Variants of an antibody Fv against NrdH-redoxin

Target, NrdH-redoxin: MHQIQLLVRKDCHLCHAARATVAEVTSRLNMEFSELDIDEHPELLSKHHEEVPVLFIDGQVRDFWTIDPQRLERLLSN

Starting Fv: VH: QVQLVQSGAEVKKPGASVKVSCKAFGYTFTSYPIHWVRQAPGQGLEWVGWILRKSGGTNYAQKFQGRVTMTRDTSISTAYMELSRLRSDDTAVYYCARMRLLSGSLDIWGQGTMVTVSS VL: DIQMTQSPSSVSASVGDRVTIACRASESIQKLANWYQQRPGKAPQLLIYAASYLESGVPSRFSGSGSGTDFTLTINSLQPEDFATYYCQQAWNRRITFGGGTKLEIK

Folding the sequences together gives this model.
């Protein structure tokens, strides 16, 4: 069971696209994911402002800006 | 005003290297990735690669892998692109451009640097 | 890598005409297509982002549409300053690519 988190920002087209990808893959695999608004988390903002949206799997950065759906599925199948 | 100002035109011989600079003005604490894009005379736009300002991470187009190095000096808000083992078909205008993270669009472009490779 | 196929490669039109330029991605890029205008001797300028949003200062005669693989840029009532080359660009992945360009010339 993986903890899946997507770090996003308001009014972000890359974030909308990333959300759609993560939602599609996790739905197919019967998994859930959560979102964090970077502007509500100062420590994440200081670390990741160049990389939003950021995909975390089990607390580790696994992808950023755009999410490759095939790679995401492989990572979640371990 | 946010502005990208590039170094001047270069004339090089085949086999040489060139290093183009791109200085940012009006920059805030928020960093933007810098992309490099070239345009040969009469041709379209060709992506060369990008560099992250804070971490220095890079990604290059496959055709330039092994010949291009992108760096930055954060103390002077300047990005660099160095292209080695120049060939005549590297003759082009080289642009730097910043990427707006919300859309992945290149919203500010430098004026371009003409690099001419001839014997 | 995602290929962006742009058509036509050139178009000849008159002031006041309506022109449509197409761009096709080799795989779905959702709405992550951007459009640029490049006037002769100048750097490209961002025109439209995320398929359909006009960049600040761009006249309303420009519009963009599309989703998935098929995208269009439309210019209504052409003006003399619109004779330029237009490029689409995908922002779907970190290795961005451009269309081959469409040169818009005065008839």
């Amino acid at each position: 069971m993986h903890q899946i988190q997507l770090l996003v920002r308001k009014d972000c087209h890359l974030c909308h696209a990333a959300r759609a990808t993560v939602a599609e893959v996790t739905s197919r695999l019967n998994m859930e994911f959560s979102e964090l608004d970077i502007d509500e988390h100062p420590e994440l903002l200081s670390k990741h402002h160049e990389e939003v949206p950021v995909l975390f799997i089990d607390g580790q950065v696994r992808d950023f800006w755009t999410i490759d759906p095939q790679r995401l599925e492989r990572l979640l199948s371990n | 005003q946010v502005q990208l100002v590039q170094s001047g035109a270069e004339v090089k011989k085949p086999g040489a290297s060139v290093k183009v600079s791109c200085k940012a003005f009006g920059y805030t604490f928020t960093s933007y990735p810098i992309h490099w894009v070239r345009q040969a005379p009469g041709q379209g736009l060709e992506w060369v690669g990008w560099i992250l300002r804070k971490s220095g991470g890079t990604n290059y187009a496959q055709k330039f892998q092994g010949r291009v190095t992108m760096t930055r000096d954060t103390s002077i808000s300047t990005a660099y692109m160095e292209l080695s083992r120049l060939r005549s078909d590297d003759t082009a205008v080289y642009y730097c451009a910043r990427m707006r993270l919300l859309s992945g669009s290149l919203d500010i472009w430098g004026q371009g640097t003409m690099v001419t490779v001839s014997s | 890598d995602i290929q962006m196929t742009q058509s036509p490669s050139s178009v000849s039109a008159s002031v006041g005409d309506r022109v449509t330029i197409a761009c096709r991605a080799s795989e779905s890029i959702q709405k992550l297509a951007n459009w640029y205008q490049q006037r002769p001797g100048k750097a490209p300028q961002l025109l439209i982002y995320a398929a359909s949003y006009l960049e600040s200062g761009v006249p309303s005669r420009f519009s963009g549409s599309g989703s998935g693989t098929d995208f269009t840029l439309t210019i209504n009532s052409l003006q003399p300053e619109d004779f330029a080359t237009y490029y689409c660009q995908q922002a779907w992945n970190r290795r961005i690519t451009f269309g081959g360009g469409t040169k818009l010339e005065i008839k």

The site has three parts. Target C12 and the helix bearing H13, L14 and A17 face CDR-H3 and the light chain. The target loop at H49 and E50 meets CDR-H2, and the aromatic pair of target F64 and W65 lies against residues from both chains.

All structures and effects described here come from computation, and none has been confirmed by experiment. Numbering is sequential along each chain. Each mutant is made from and compared with the parent, the best design so far.

Mutant 1. Heavy-chain L102G with light-chain L32N. The CDR-H3 leucine rests against target R9, D11 and C12 and makes backbone-to-backbone hydrogen bonds with H13 and L14. The CDR-L1 leucine covers target H13, L14 and A17. The prediction for this pair: a worse binder. No reliable binding geometry emerges. Glycine may make CDR-H3 too flexible to hold its backbone bonds, though the two edits are not separated here. The parent stays.

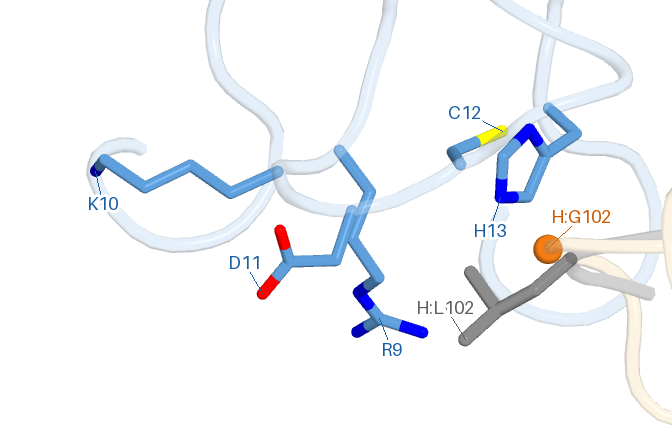
Heavy-chain L102G near target R9 to H13, with the old side chain gray, the new one orange and target residues blue. Here and below, any dashes link polar atoms that lie close in one sampled model; the text counts only contacts that most of the models share.

Mutant 2. Heavy-chain S31G/L52R/L102I. The serine grazes target H49 and E50, heavy-chain L52 lies against target E50 and W65, and heavy-chain L102 holds the start of the target helix. What these edits are predicted to do to binding is weaken it greatly. The Fv cannot be placed with confidence, so contacts offer no explanation. A charge beside target W65 or a β-branched side chain at the helix could be responsible. The edits are dropped.

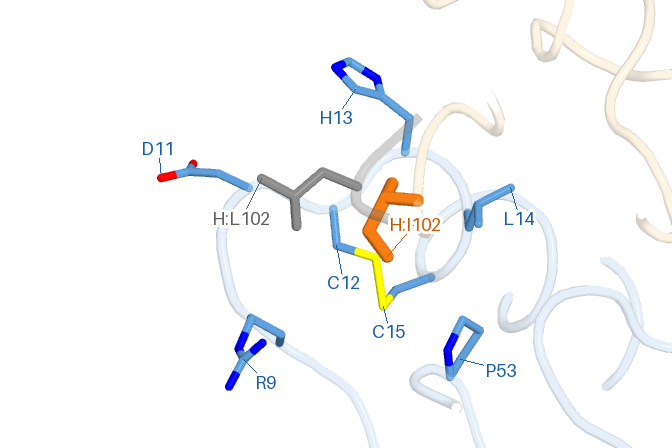
Heavy-chain L102I laid onto the parent's pose, near target R9, C12, H13 and L14.

Mutant 3. Heavy-chain W50L with light-chain L32K/R94H. The CDR-H2 tryptophan and CDR-L3 arginine both contact target F64 and W65, and the arginine forms a salt bridge with target D63. Light-chain L32 sits on the target helix. Following these edits, the target is expected to be bound far worse than by the parent. The pose is uncertain. Disturbing the packing at both the aromatic pair and the helix may be too much, and the parent is kept.

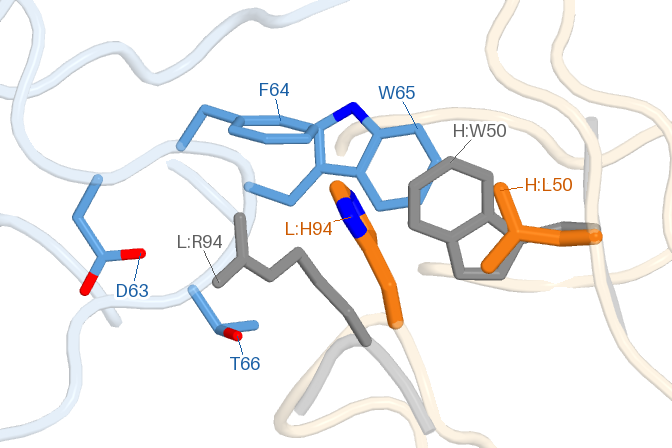
Light-chain R94H and heavy-chain W50L laid onto the parent's pose, beside target D63 to T66.

Mutant 4. Heavy-chain L102D with light-chain L32N replaces the two leucines that flank target H13 and L14. The modelled complex is likely about as tight as the parent's, and the parent stays. The aspartate loses the leucine's packing but keeps both backbone bonds, while the asparagine only brushes target L14 and A17. This mutant differs from mutant 1 only at heavy-chain position 102, so aspartate fares better there than glycine. The backbone bonds seem to matter more than hydrophobic bulk, and a negative charge generally suits the start of a helix.

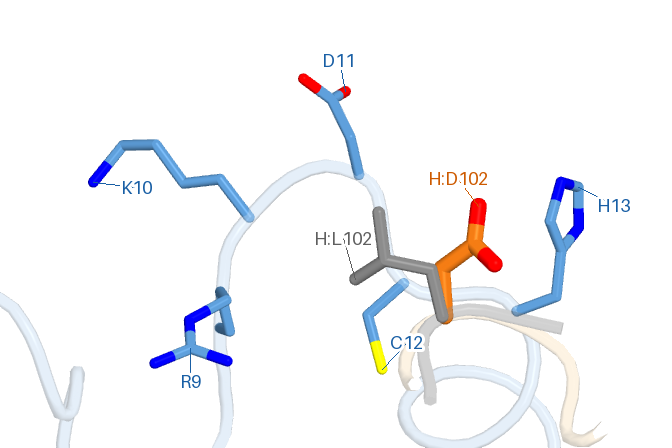
Heavy-chain L102D near target R9 to H13.

Mutant 5. Heavy-chain F29W/L102M with light-chain R94W. The CDR-H1 phenylalanine has no lasting target contact, the leucine meets target R9 and D11 to L14, and the arginine spans target D63 to W65. The combination appears to impair predicted binding severely. With no dependable pose, the cause is unresolved, although either new tryptophan could crowd its loop. Nothing is carried forward.

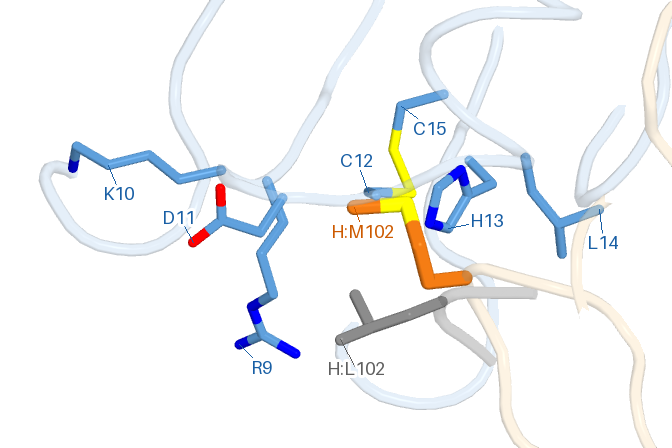
Heavy-chain L102M laid onto the parent's pose, near target R9 to C15.

Mutant 6. Heavy-chain S31T changes a CDR-H1 serine at the fringe of target H49 and E50. The computed result: essentially no change in binding. The threonine now leans on target H49, but one more methyl group at the rim probably buries too little surface to matter. The serine stays.

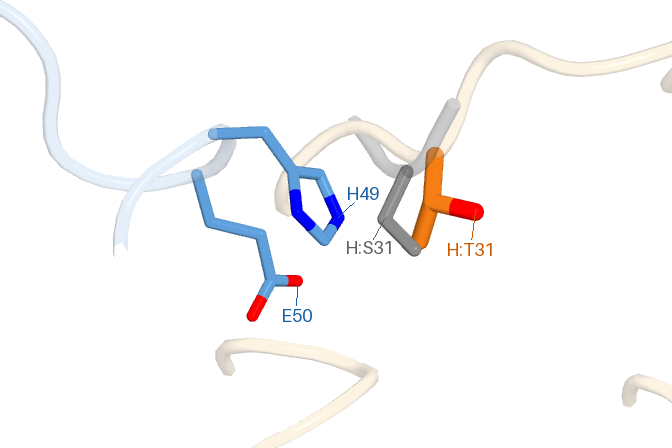
Heavy-chain S31T beside target H49 and E50.

Mutant 7. Heavy-chain R53S changes a CDR-H2 arginine whose backbone hydrogen-bonds to target E50. What this edit does to predicted binding is strengthen it. Serine makes the same bond, so the contacts do not explain the gain, though they suggest that the long side chain is dispensable. This mutant becomes the parent.

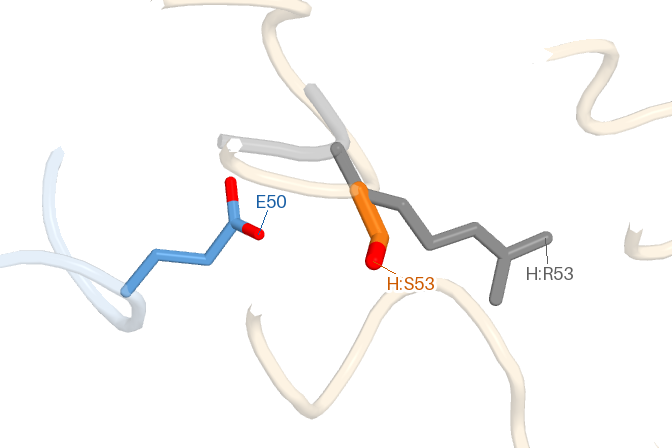
Heavy-chain R53S beside target E50.

Mutant 8. Heavy-chain K54S with light-chain A91L. The lysine lies along target H49 and bonds to E50 through its backbone. The CDR-L3 alanine scarcely reaches target L14 and T66. Following these edits, the target is predicted to be bound far better than by the parent. The serine keeps the backbone bond, the leucine reaches target W65, and the backbone bond to target T66 passes from light-chain W92 to light-chain N93. Heavy-chain S55 loses its bond to target E50. Fuller burial of target W65 is a plausible reason for the gain, but neither edit is tested alone. Both enter the new parent.

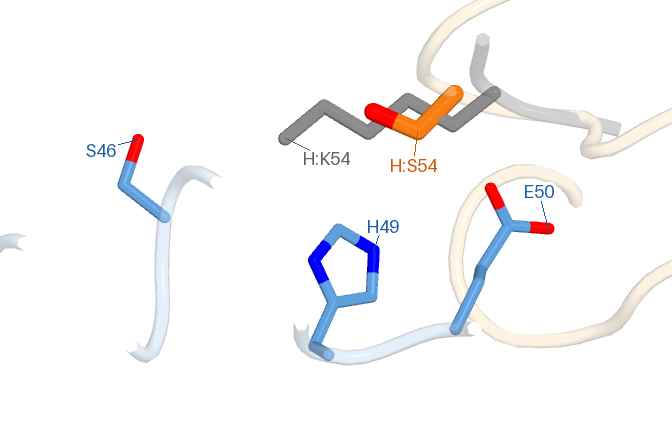
Heavy-chain K54S near target S46, H49 and E50.

Mutant 9. Heavy-chain Y32N/S53R. The CDR-H1 tyrosine skims target E50, to which the serine's backbone is bonded. The computed complex is likely no different in strength from the parent's. Both new residues keep those contacts, with a mix of gains and losses elsewhere. Restoring arginine has no evident cost here, so the advantage of serine may depend on its neighbors. The parent stays.

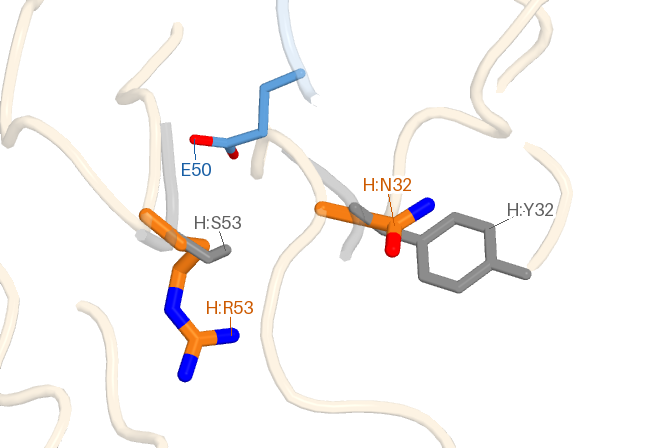
Heavy-chain Y32N/S53R beside target E50.

Mutant 10. Heavy-chain M99I with light-chain Q30V. The CDR-H3 methionine presses on target W65. The CDR-L1 glutamine rests on target A17 and hydrogen-bonds to that residue's backbone and to target T21. The pair appears to impair modelled binding greatly. Isoleucine makes no steady target contact, and valine touches target A17 without either bond. The shorter, branched side chains probably lack the reach, though their shares of the loss are unknown. Both are dropped.

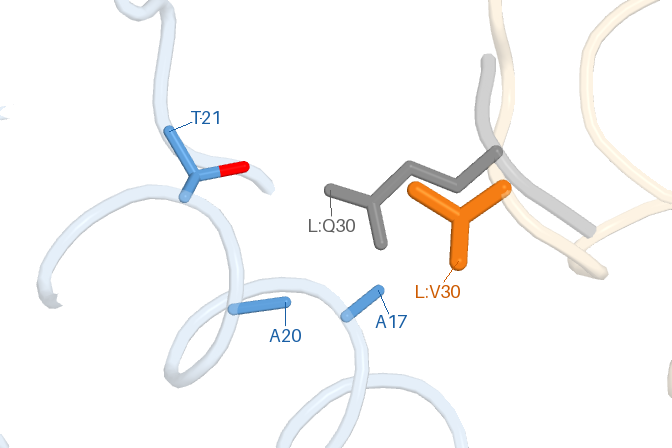
Light-chain Q30V near target A17, A20 and T21.

Mutant 11. Light-chain Q30H/R94H. The glutamine bonds to target A17 and T21, and the arginine pairs with target D63 while contacting F64 and W65. The prediction: about the same binding. Light-chain H30 retains packing with target A17 and the bond to T21, while light-chain H94 hydrogen-bonds to target D63 and the F64 backbone. Light-chain W92 adds contact with target D68 and P69. The new interactions plausibly offset those lost, and the parent is unchanged.

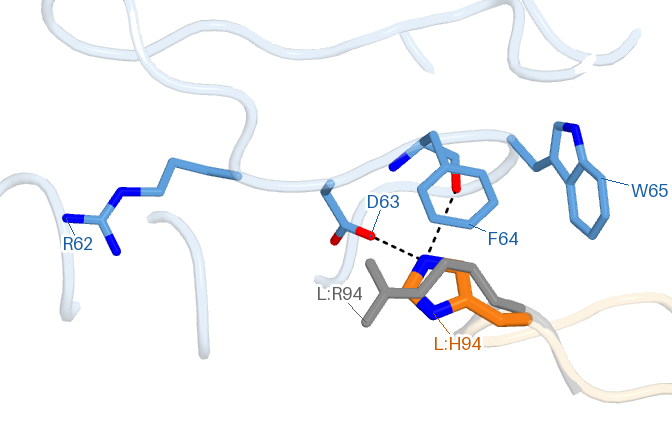
Light-chain R94H near target R62 to W65.

Mutant 12. Heavy-chain S31Y with light-chain N93R/R94K. The serine borders target H49 and E50, the asparagine's backbone bonds to target T66, and the arginine engages target D63 to W65. What the edits do to computed binding is leave it much as it is. The tyrosine remains peripheral and the lysine reproduces the old arginine's contacts. Light-chain R93 keeps the backbone bond and adds a salt bridge with target D68, which may only repay the cost of taking those charges out of water. The parent stays.

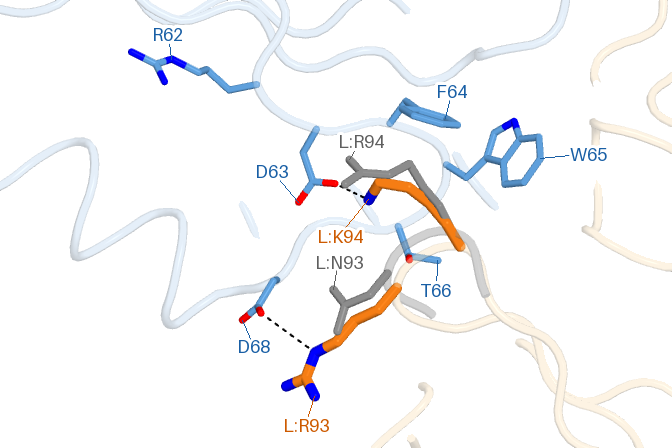
Light-chain N93R/R94K near target D63, F64, W65, T66 and D68.

Mutant 13. Heavy-chain W50Y replaces the tryptophan lying against target F64 and W65. Following this edit, the target is expected to be bound about as well as by the parent. Tyrosine loses target F64 but keeps W65, suggesting that a smaller aromatic ring preserves the more useful contact. The tryptophan is retained.

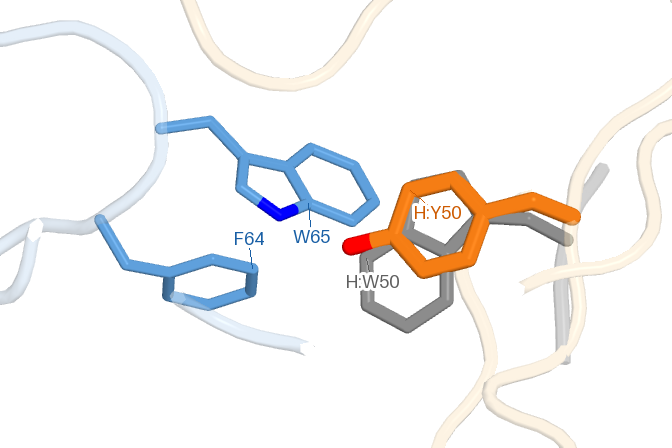
Heavy-chain W50Y beside target F64 and W65.

Mutant 14. Light-chain L91W enlarges the leucine that contacts target W65. The modelled complex is likely looser than the parent's. The tryptophan touches target W65 and T66, but light-chain L32 loses target H13 and light-chain W92 loses target T66. The large ring may displace its neighbors, so the leucine stays.

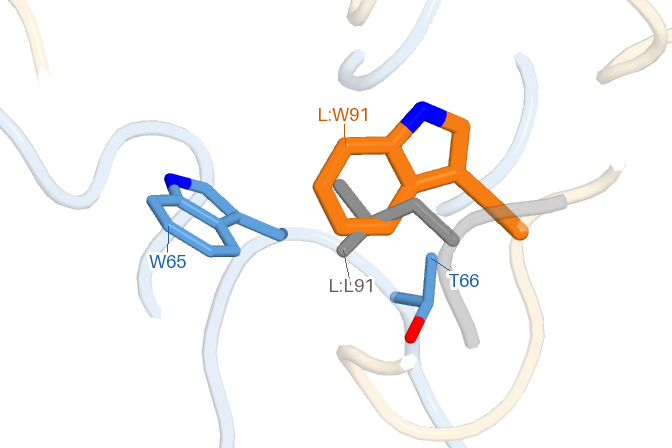
Light-chain L91W beside target W65 and T66.

Mutant 15. Heavy-chain G104F adds a ring to a CDR-H3 glycine that just reaches target L14. The edit appears to impair predicted binding sharply. Phenylalanine contacts target H13 and L14, but heavy-chain L102 loses its backbone bond with target L14, and light-chain L32 comes off target H13. The ring probably wedges the helix away from the Fv. The glycine stays.

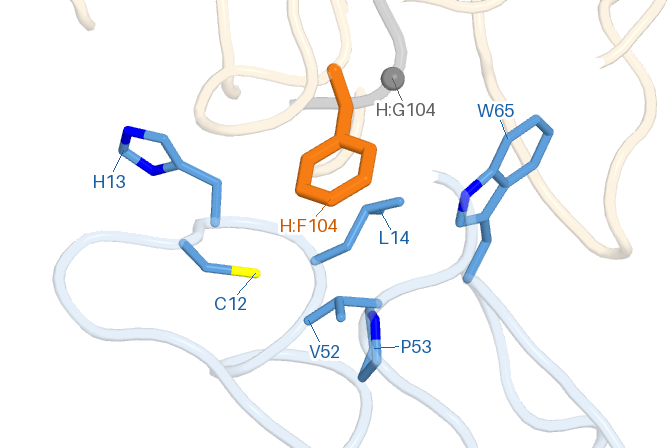
Heavy-chain G104F among target C12, H13, L14, V52, P53 and W65.

Mutant 16. Heavy-chain L52N with light-chain Q30Y/L32V. In this parent the CDR-H2 leucine contacts target E50, E51 and W65. The glutamine bonds to target A17 and T21, and the CDR-L1 leucine covers target H13, L14 and A17. The computed outcome: a far worse binder. Asparagine keeps only target E50 and valine only target L14, while tyrosine lies over target H16, A17 and A20 without hydrogen bonds. Thinner hydrophobic cover on target W65 and H13 is a likely contributor, though no edit is isolated. The parent stays.

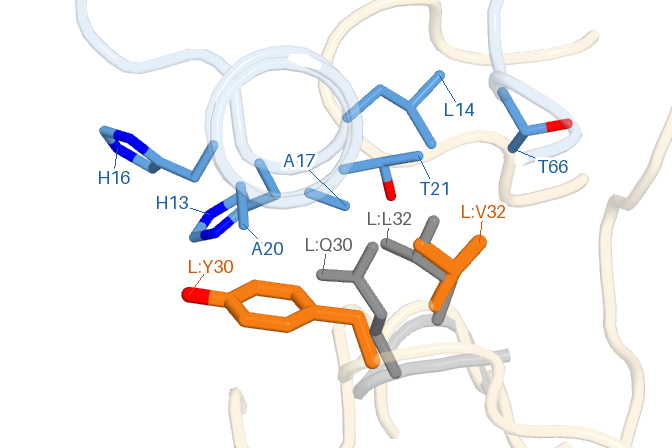
Light-chain Q30Y/L32V near target H13, L14, H16, A17, A20 and T21.

Mutant 17. Heavy-chain S31Q with light-chain Q30F/A50T. The serine skirts target H49 and E50, the glutamine bonds to target A17 and T21, and the CDR-L2 alanine touches target H13. What these edits are predicted to do to binding is leave it about level. Heavy-chain Q31 stays marginal, threonine keeps target H13, and phenylalanine rests on target A17 without hydrogen bonds. Those bonds therefore seem replaceable, which shifts suspicion toward the other edits in mutants 10 and 16. The parent is kept.

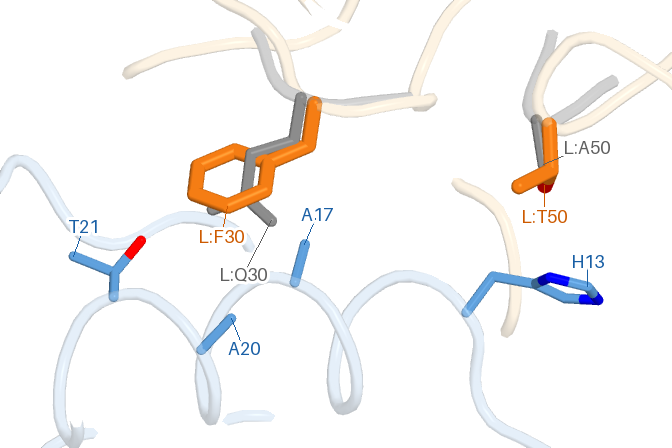
Light-chain Q30F/A50T near target H13, A17, A20 and T21.

Mutant 18. Heavy-chain L102N with light-chain W92S/R94G. The leucine contacts target R9 and C12 and makes backbone bonds with H13 and L14. The tryptophan lies on target T66, and the arginine bridges to target D63 while touching F64 and W65. Following these edits, the target is predicted to be bound better than by the parent. Asparagine keeps both backbone bonds, while serine and glycine only brush target T66 and W65, respectively. Heavy-chain L101 also loses target W65. These losses do not explain the gain, and no single edit can be credited. All three are carried forward.

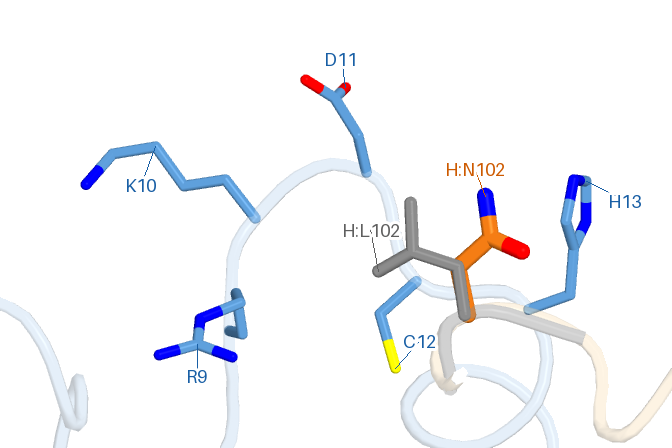
Heavy-chain L102N near target R9 to H13.

Mutant 18 is the best design overall, with a confidently modelled interface and far better predicted binding than the start. It carries heavy-chain R53S/K54S/L102N and light-chain A91L/W92S/R94G.

Final Fv: VH: QVQLVQSGAEVKKPGASVKVSCKAFGYTFTSYPIHWVRQAPGQGLEWVGWILSSSGGTNYAQKFQGRVTMTRDTSISTAYMELSRLRSDDTAVYYCARMRLNSGSLDIWGQGTMVTVSS VL: DIQMTQSPSSVSASVGDRVTIACRASESIQKLANWYQQRPGKAPQLLIYAASYLESGVPSRFSGSGSGTDFTLTINSLQPEDFATYYCQQLSNGRITFGGGTKLEIK

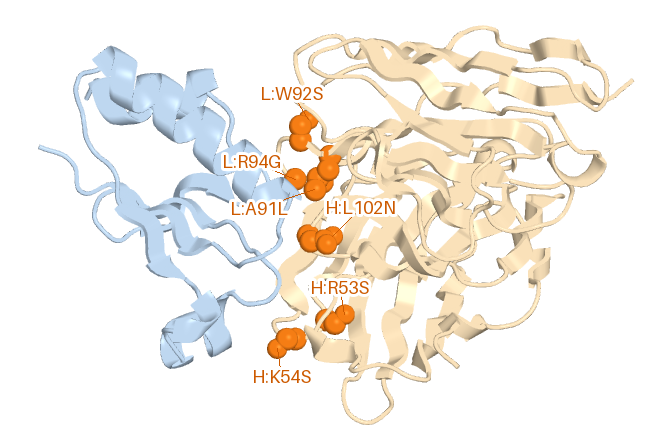
The whole final complex, with the target pale blue, the binder pale orange and side chains that differ from the start as orange spheres.

The predictions favor a hydrophobic enclosure for target W65, made of heavy-chain P33, W50, L52 and M99 and light-chain L91. Tyrosine also serves at heavy-chain 50, and leucine is preferred to tryptophan at light-chain 91. Mutants with a polar or charged residue at heavy-chain 52, or isoleucine at heavy-chain 99, fare badly, although always alongside other edits.

Elsewhere the predictions favor keeping backbone hydrogen bonds: from heavy-chain 53 and 54 to target E50, from heavy-chain 102 to target H13 and L14, and from light-chain 93 to target T66. Serines suffice at heavy-chain 53 and 54. Asparagine, aspartate and leucine all preserve the bonds at heavy-chain 102, where glycine is disfavored. Light-chain L32, Y49, A50 and Y53 surround target H13, and heavy-chain 104 is best left as glycine.

Heavy-chain 31 accepts varied side chains, light-chain 30 accepts glutamine, histidine or phenylalanine in the combinations tried, and salt bridges to target D63 or D68 appear optional. The clearest thing to avoid is added bulk at light-chain 91 or heavy-chain 104, where a large ring gains contacts of its own while its neighbors lose theirs and predicted binding falls.